Fitting a nanobody to an RNase H domain

The surface this nanobody covers is mostly helical, with a short loop and a little strand alongside. It belongs to an RNase H type-1 domain-containing protein, and it mixes hydrophobic side chains with charged and polar ones.

The target's sequence: MRVTIIADASFCPNTNVAGYGYWIATERGKQGGGGEMKGRVEGNIAAEMQAVANALHIALRLTLVQQKDEVLIQTDCMAAIDAFEGKRRNLPAQEWEAVQVLRRLRSDNDLQLVFRHVKGHTGKKEARFVTNKLCDRRAKEAMRRARARVQLENV

The starting nanobody: QGQLVESGGGLVQPGGSLRLSCADAGSFFSVYTMGWYRQAPGKERELVARIDIFGRTDYADFVKGRFTISRDNAKSTLYLQMNSLKPEDTAMYYCAKSFWFANVPDELYWGQGTRVTVSA

Structure prediction before any mutation:
């Protein structure tokens, strides 16, 4: 498996804002990052799925993922995995949209996508758990910035 | 980088029509929300029309049914059909793309623009 992506999101249900964090590891390089999701996010599952789509798009833009790659996508959200694998029906609109984006990224680049559920926030010291914690922190920091702006506008 | 190239601008009389095109030489066109913006001399850039990856559209109030945005994903091309043109439509017209199609984007990727002049 040549490329590993870890993605995580943080969602505030009171303000409908979210942030995401990611880690991309390939033979071509490694990149971590995160950001704010813009606009209204309708739920935590949608946020997690958007984080996955954002991470894959960023990996492709940075040429860390290229045509025909096999990409291992790791998330702590089983509902996101089930949606991406077509195991859920009647998805909420934002979840359905995230599935379509990921499928278009896959088909346009002839990718093989493999999903793996990972436990987040374990406190363990192995590299994969430390990397998950970093993604969570970046997602939370970004969500908090977005939330602060919305709350300031409402004051 | 996603290069966007606008074309189809020109000089027309009031009441005339133009069709603007925006070709995306980059990749991932099918997953971008696309939009037309305009900037008149001395004014700020403003949204004209937006179309998401599913074909849902949003128009600025000043359009009032005169313009139609469309996209052709097979040709990686965005269009703006502009009818009933008025002198106040005179501006540089830009296409833009954004990945955050379910969200308001932080940053748009821009083309170089095409000039539209509507002159009595």
């Amino acid at each position: 498996m040549r490329v590993t992506i870890i993605a995580d999101a943080s969602f505030c249900p009171n303000t409908n804002v979210a942030g995401y964090g990611y880690w991309i590891a390939t033979e071509r390089g490694k990149q971590g990052g995160g950001g704010e999701m813009k606009g209204r996010v309708e739920g935590n599952i949608a946020a997690e799925m958007q984080a996955v789509a954002n991470a894959l798009h960023i990996a492709l833009r940075l040429t860390l993922v290229q045509q025909k790659d096999e990409v291992l996508i790791q998330t702590d959200c089983m509902a996101a995995i089930d949606a991406f694998e077509g195991k859920r029906r009647n998805l909420p609109a934002q979840e359905w949209e995230a599935v379509q984006v990921l499928r278009r990224l896959r088909s346009d680049n002839d990718l093989q996508l493999v999903f793996r559920h990972v436990k987040g926030h374990t406190g363990k010291k192995e590299a994969r758990f430390v990397t998950n914690k970093l993604c969570d922190r970046r997602a939370k920091e970004a969500m908090r910035r977005a939330r602060a702006r919305v709350q300031l506008e409402n004051v | 980088q996603g290069q966007l190239v606008e074309s189809g601008g020109g000089l027309v009389q009031p009441g005339g029509s133009l069709r603007l095109s925006c070709a995306d030489a980059g990749s991932f066109f099918s997953v971008y929300t696309m939009g037309w913006y305009r900037q008149a001399p001395g004014k700020e850039r403003e949204l004209v029309a937006r179309i998401d990856i599913f074909g849902r559209t949003d128009y600025a109030d000043f359009v009032k049914g005169r313009f139609t945005i469309s996209r052709d994903n097979a040709k990686s091309t965005l269009y703006l059909q502009m009818n009933s043109l008025k002198p106040e439509d005179t501006a540089m017209y830009y296409c833009a793309k954004s990945f955050w199609f379910a969200n308001v984007p932080d940053e748009l990727y821009w083309g170089q623009g095409t000039r539209v002049t509507v002159s009595a």

Every structure and effect described here is a computed prediction, with no experiment behind it. Residues are numbered sequentially along each chain, not by an antibody scheme. Swaps are always in the binder, and each mutant is compared with the parent, the best design so far.

What's Phe28Asn + Pro105Leu likely to do to binding? Likely enhance it. In CDR1, Phe28 rests against target Leu60, whereas Asn28 lies against target Leu105 and hydrogen-bonds to target Asn109. The binder's own residue 105, in CDR3, makes no lasting contact either way. The pairing of two amides may explain the gain, though neither swap is tested alone. This mutant becomes the parent.

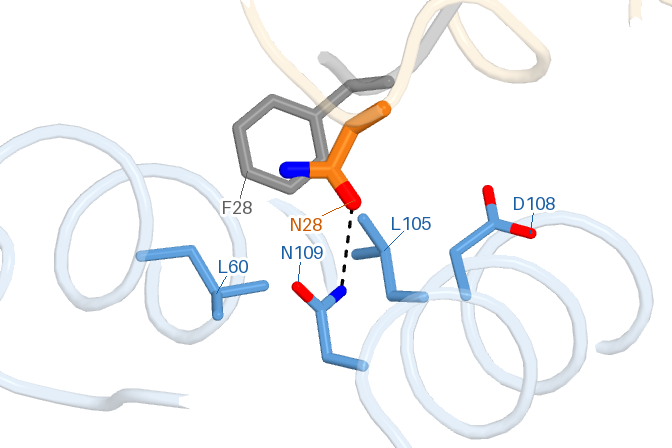
Phe28Asn, with the old side chain in gray, the new one in orange, and target Leu60, Leu105, Asp108 and Asn109 in blue. Here and below, any dashes link polar atoms that lie close in one sampled model; the text goes by what most predictions agree on, which may be fewer bonds.

Does Phe54Leu affect how the nanobody binds? It seems to: predicted binding weakens. Both side chains at this CDR2 position touch target Trp96, Glu97 and Gln100. Hydrogen bonds to target Lys38 appear elsewhere, but binder Trp100 loses target Ala98, and binder Asp52 comes close to the similarly charged target Glu97. Those costs may outweigh the gains in this parent, which stays.

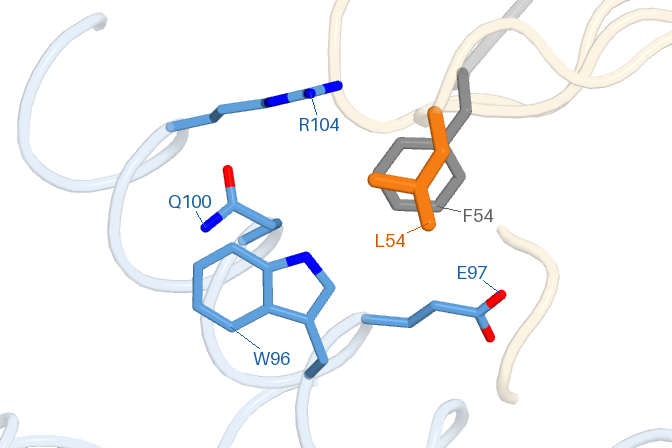
Phe54Leu beside target Trp96, Glu97 and Gln100.

Does Ser30Glu + Arg56Lys weaken binding? Yes, the predicted loss is large. In the parent, Ser30 hydrogen-bonds to target Asp108 and, through its backbone, to target Arg104, while Arg56 forms a salt bridge with target Glu97. The mutant cannot be placed reliably, so its contacts are unknown. Repulsion between the new glutamate and Asp108 is one plausible cause.

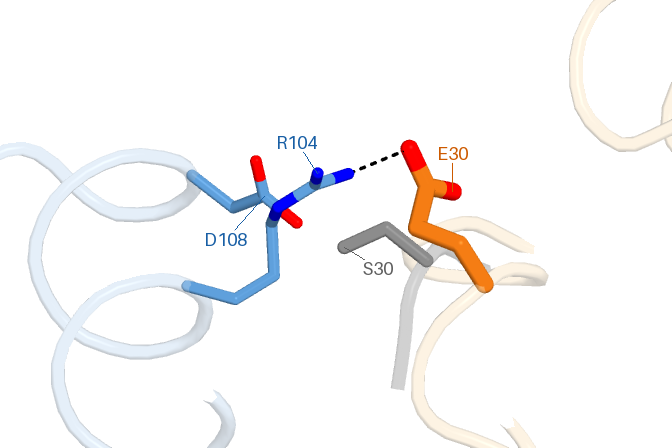
Ser30Glu with target Arg104 and Asp108.

Does Val31Leu + Phe101Ser hurt binding? Yes, it is predicted to. Leu31 keeps valine's contacts with target Val101, Arg104 and Leu105. In CDR3, Ser101 still touches target Gln50 and adds hydrogen bonds to target Lys38 and Asn54. But CDR1 loses its hydrogen bonds to target Asp108 and His57, along with Asn28's packing, which may cost more than the new bonds return.

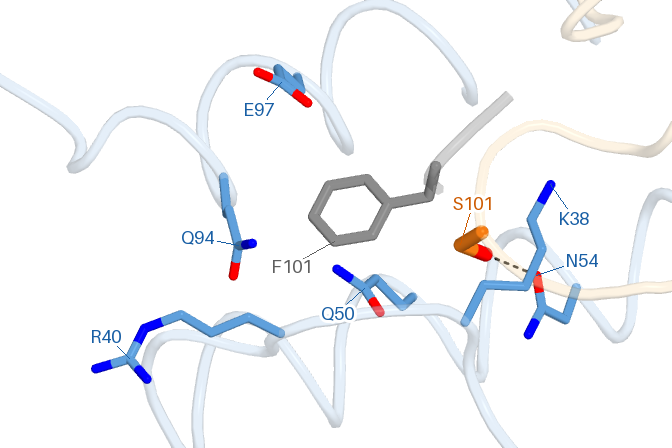
Phe101Ser among target Lys38, Gln50 and Asn54.

What's Trp100Pro likely to do to binding? Likely strengthen it. In CDR3, the tryptophan covers target Gln50, Ala53, Ala98 and Val101, while proline only grazes target Lys38 and Val101. Its neighbors gain, however: binder Phe99 and Phe101 both make backbone hydrogen bonds to Lys38, and Phe101 reaches Ala53. Proline may shape the loop and free room for Phe101, which now covers the same four residues that tryptophan did. This mutant becomes the parent.

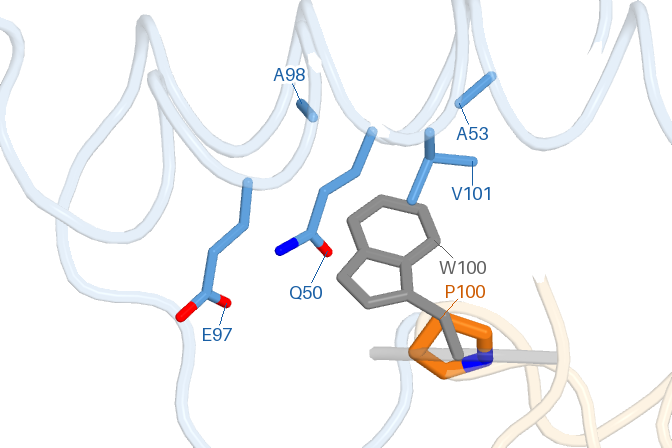
Trp100Pro with target Gln50, Ala53, Ala98 and Val101.

Does Phe101Lys + Leu105Phe change binding? It seems to: modelled binding gets weaker. Lys101 keeps the backbone bond to target Lys38 but gives up target Ala53, Ala98 and Val101, a hydrophobic patch that probably suits a ring better than a charge. Phe105 stays against target Ile58 and trades a backbone hydrogen bond to target Arg61 for packing. Binder Arg56 also loses its salt bridge.

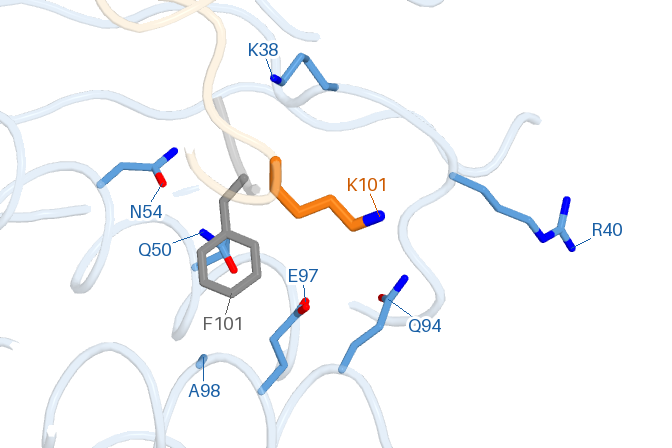
Phe101Lys near target Lys38, Gln50, Glu97 and Ala98.

Does Asp106Ile weaken binding? No, predicted binding looks unaffected. This CDR3 aspartate only brushes target His57 and Arg61. Isoleucine settles against Arg61, but binder Leu105 comes off target Ile58. One contact may simply offset the other, and the parent stays.

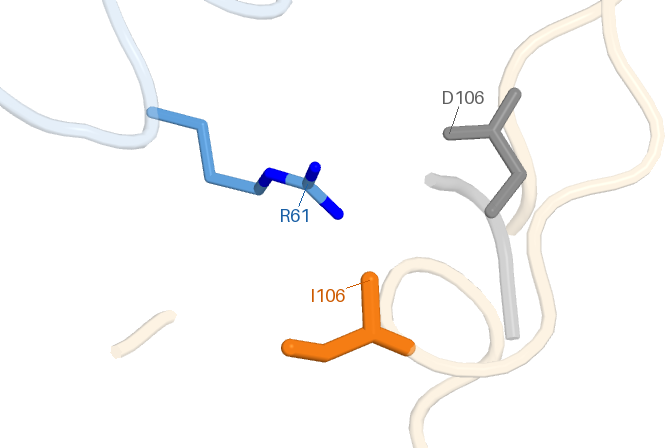
Asp106Ile beside target Arg61, with the old binder laid onto the new pose.

Does Val104Thr + Leu105Tyr hurt binding? No, computed binding is essentially unchanged. Binder residue 104 exchanges a faint contact with target Tyr20 for one with target Glu36. Tyr105 loses leucine's hold on target Ile58 and Arg61, suggesting that this stretch of CDR3 bears little load. Neither swap is kept.

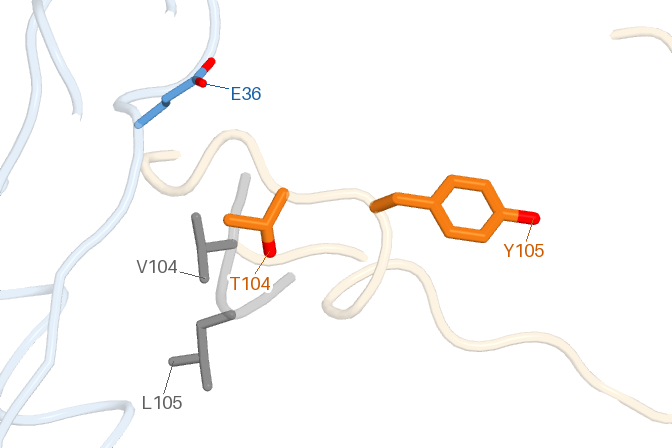
Val104Thr + Leu105Tyr near target Glu36, with the old binder laid onto the new pose.

What's Phe99Glu + Phe101Ser likely to do to binding? Likely diminish it greatly. The parent's Phe99 lies against target Ala53, Asn54, His57 and Val101, and its Phe101 shares part of that patch. No dependable bound structure emerges for the mutant. Replacing both rings with polar groups probably strips out the hydrophobic center of the interface.

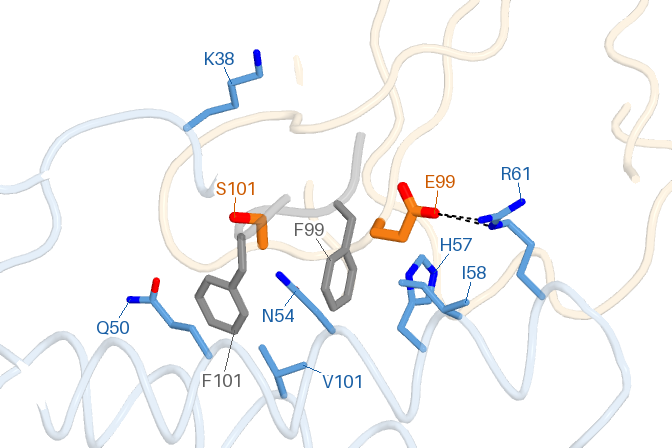
Phe99Glu + Phe101Ser with target Gln50, Asn54, His57 and Val101.

Does Asp106Glu affect binding? It doesn't appear to in the prediction. The longer acid still only skims target Arg61. Binder Asn103 and Leu105 lose their packing against target Lys38 and Ile58, respectively, at no evident cost. The parent stays.

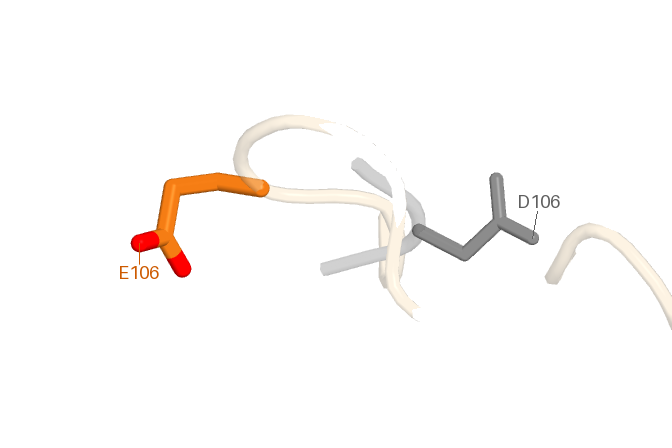
Asp106Glu, with no target residue close enough to draw.

Does Ile53Lys + Phe101Tyr weaken binding? Yes, predicted binding falls sharply. In CDR2, Ile53's backbone hydrogen bond to target Arg104 gives way to a lysine lying against target Val101. Tyr101 retains most of phenylalanine's contacts and hydrogen-bonds to the backbone of target Ala98. Burying a charge and a hydroxyl near hydrophobic surface could be costly, but the two effects cannot be separated.

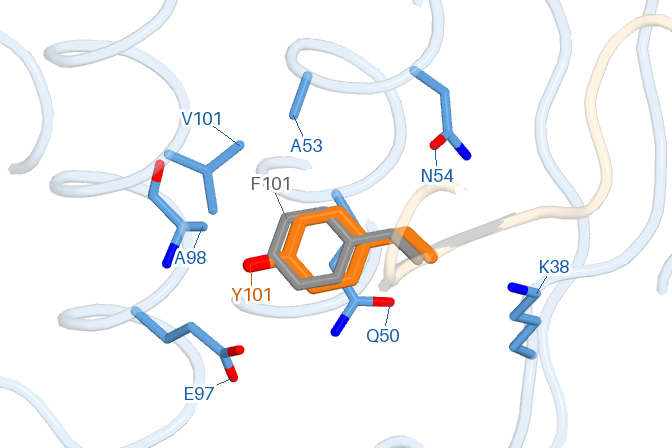
Phe101Tyr among target Gln50, Ala53, Ala98 and Val101.

Does Tyr32Ala + Tyr109Trp hurt binding? Yes, it is expected to. In CDR1, Tyr32 both leans on and hydrogen-bonds to target His57, and alanine does neither. In CDR3, Trp109 touches target Arg61 without tyrosine's hydrogen bond. A new salt bridge from binder Glu107 to Arg61 apparently fails to cover the losses.

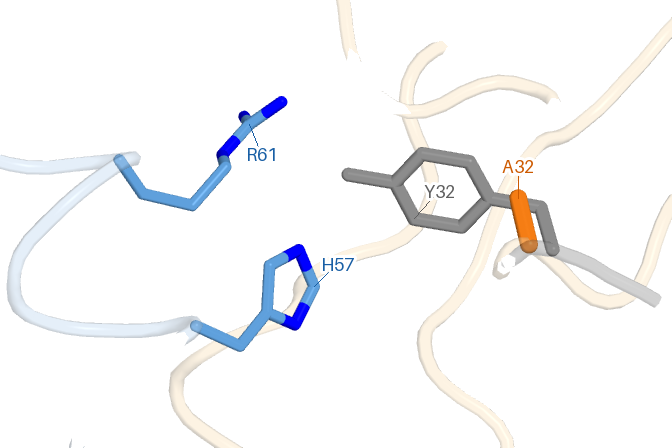
Tyr32Ala with target His57 and Arg61.

What's Asp106Tyr likely to do to binding? Likely nothing. Tyrosine makes only glancing contact with target Arg61, much as aspartate does. With acidic, branched and aromatic side chains faring alike, this position appears to sit at the rim. The parent stays.

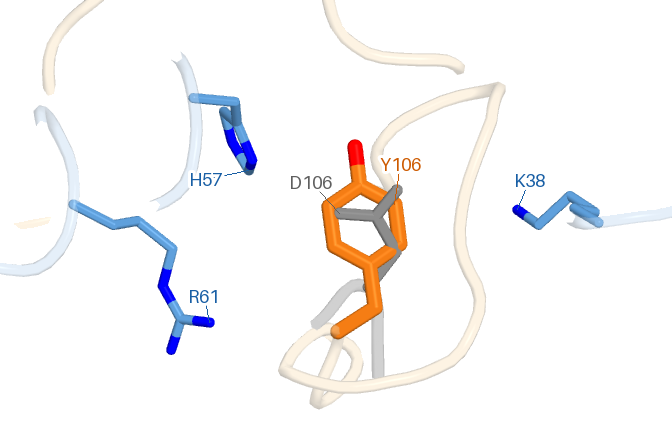
Asp106Tyr with target Lys38, His57 and Arg61.

Does Val31Tyr affect how the nanobody binds? It seems to: predicted binding weakens. The ring keeps target Arg104 and Leu105 but leaves target Val101 for His57. Contacts shift elsewhere too, with binder Ile53, Val104 and Glu107 gaining some and binder Asn28, Asn103 and Leu105 losing others. Tyrosine may be too bulky for the space valine fills.

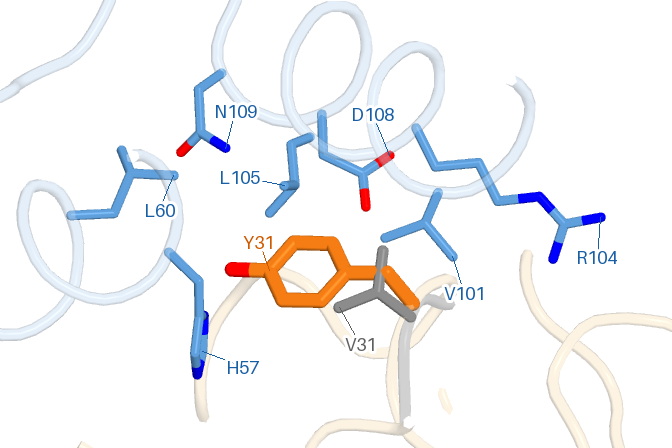
Val31Tyr among target His57, Val101, Arg104 and Leu105.

Does Phe54Lys + Phe101Ser weaken binding? Yes, severely, according to the prediction. The parent's Phe54 rests on target Glu97 and Gln100, and its Phe101 covers the patch around target Ala53. The mutant has no trustworthy placement to inspect. Lysine might in principle pair with Glu97, but losing two hydrophobic contacts at once probably matters more.

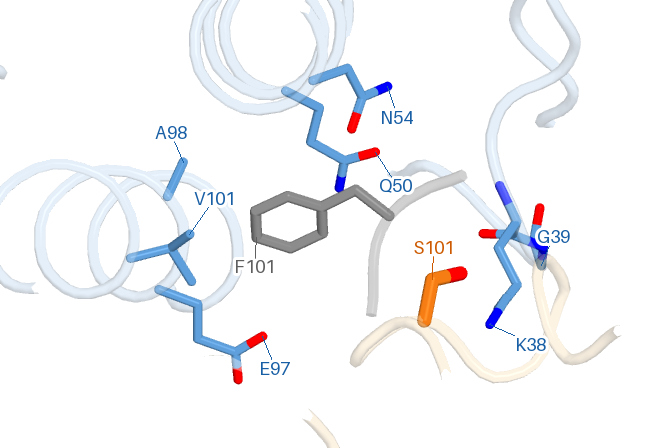
Phe101Ser near target Lys38, Gln50, Ala98 and Val101, with the mutant laid onto the parent's pose.

Does Tyr32Asn + Asn103Leu hurt binding? Yes, modelled binding suffers. Asn32 loses tyrosine's contacts with target His57. Binder residue 103 moves from target Lys38 to Glu36, adding a backbone hydrogen bond, and binder Asp106 gains a salt bridge to Lys38. Both mutants lacking Tyr32 fare worse, which suggests that it matters, though each carries a second swap.

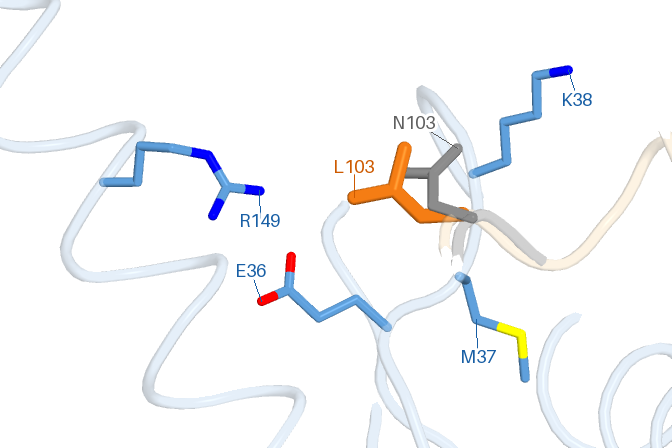
Asn103Leu beside target Glu36, Met37 and Lys38.

What's Phe101Arg likely to do to binding? Likely diminish it. Arginine adds a hydrogen bond to target Lys38 and a salt bridge to target Glu97, but binder Arg56 loses its own bridge to that glutamate. The ring's contacts with target Ala53, Ala98 and Val101 also vanish. As a single swap, this is the clearest sign that the site prefers hydrophobic packing to extra polar bonds.

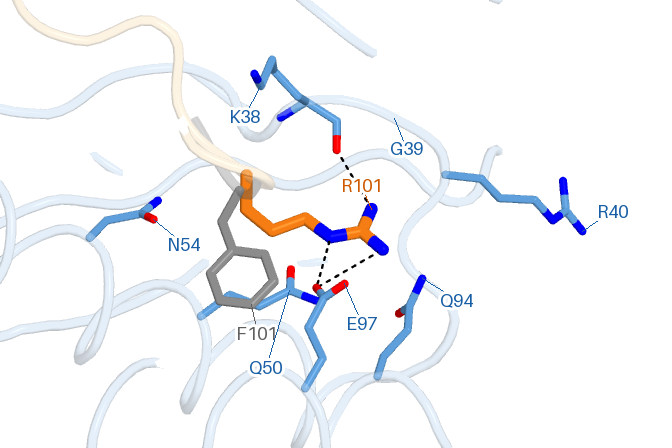
Phe101Arg with target Lys38, Gln50 and Glu97.

Does Phe54Leu + Gly55Asp affect binding? It seems to: predicted binding improves. Leu54 adds target Trp96 to the contacts with Glu97 and Gln100, while Asp55, like glycine, has no stable partner on the target. Binder Ile53 gains packing against target Glu97 and Val101. Against that, binder Asp52 again nears Glu97, Tyr32 loses its hydrogen bond, and two CDR3 packing contacts go. Phe54Leu alone fared worse in an earlier parent, so the difference may lie in Asp55, in Pro100 or in both; the contacts don't settle it. Both swaps are kept.

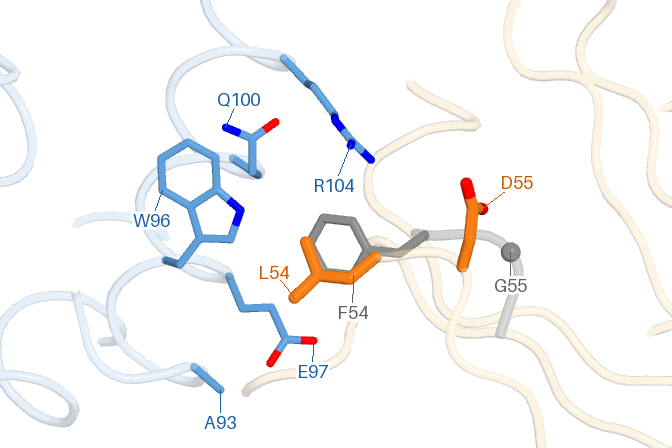
Phe54Leu + Gly55Asp near target Trp96, Glu97 and Gln100.

That mutant is the best design overall. It carries Phe28Asn + Phe54Leu + Gly55Asp + Trp100Pro + Pro105Leu, has a confidently modelled interface, and is predicted to bind far better than the starting nanobody.

Its sequence: QGQLVESGGGLVQPGGSLRLSCADAGSNFSVYTMGWYRQAPGKERELVARIDILDRTDYADFVKGRFTISRDNAKSTLYLQMNSLKPEDTAMYYCAKSFPFANVLDELYWGQGTRVTVSA

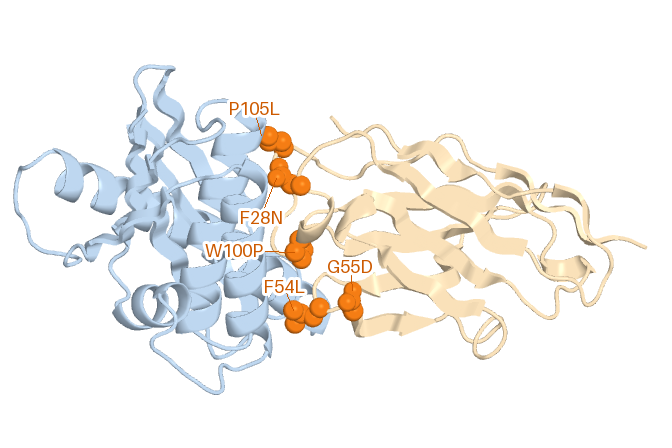
The final complex, with the target in pale blue, the binder in pale orange and the side chains that differ from the start as orange spheres.

So what does this target want? Above all, the predictions favor phenylalanines at binder positions 99 and 101, covering the patch around target Ala53, Ala98 and Val101 while their backbones bond to target Lys38. Between them, proline does better than tryptophan. In CDR1, they favor Asn28 beside target Asn109, a small Ser30 by target Arg104, a compact Val31 and a Tyr32 ring against target His57. In CDR2, they favor hydrophobic side chains at 53 and 54, with Arg56 pairing with target Glu97. Leu54 comes out ahead only in the design that also has Asp55 and Pro100. Several of these preferences rest on paired swaps and are less certain for it.

Binder positions 104 to 106 look tolerant. The predictions argue against charged or polar replacements for the central phenylalanines, extra bulk at 31 and a small residue at 32, and they suggest caution with an acid at 30 or lysine at 53 or 54. On this surface, a new hydrogen bond or salt bridge is not expected to make up for lost packing at the hydrophobic center.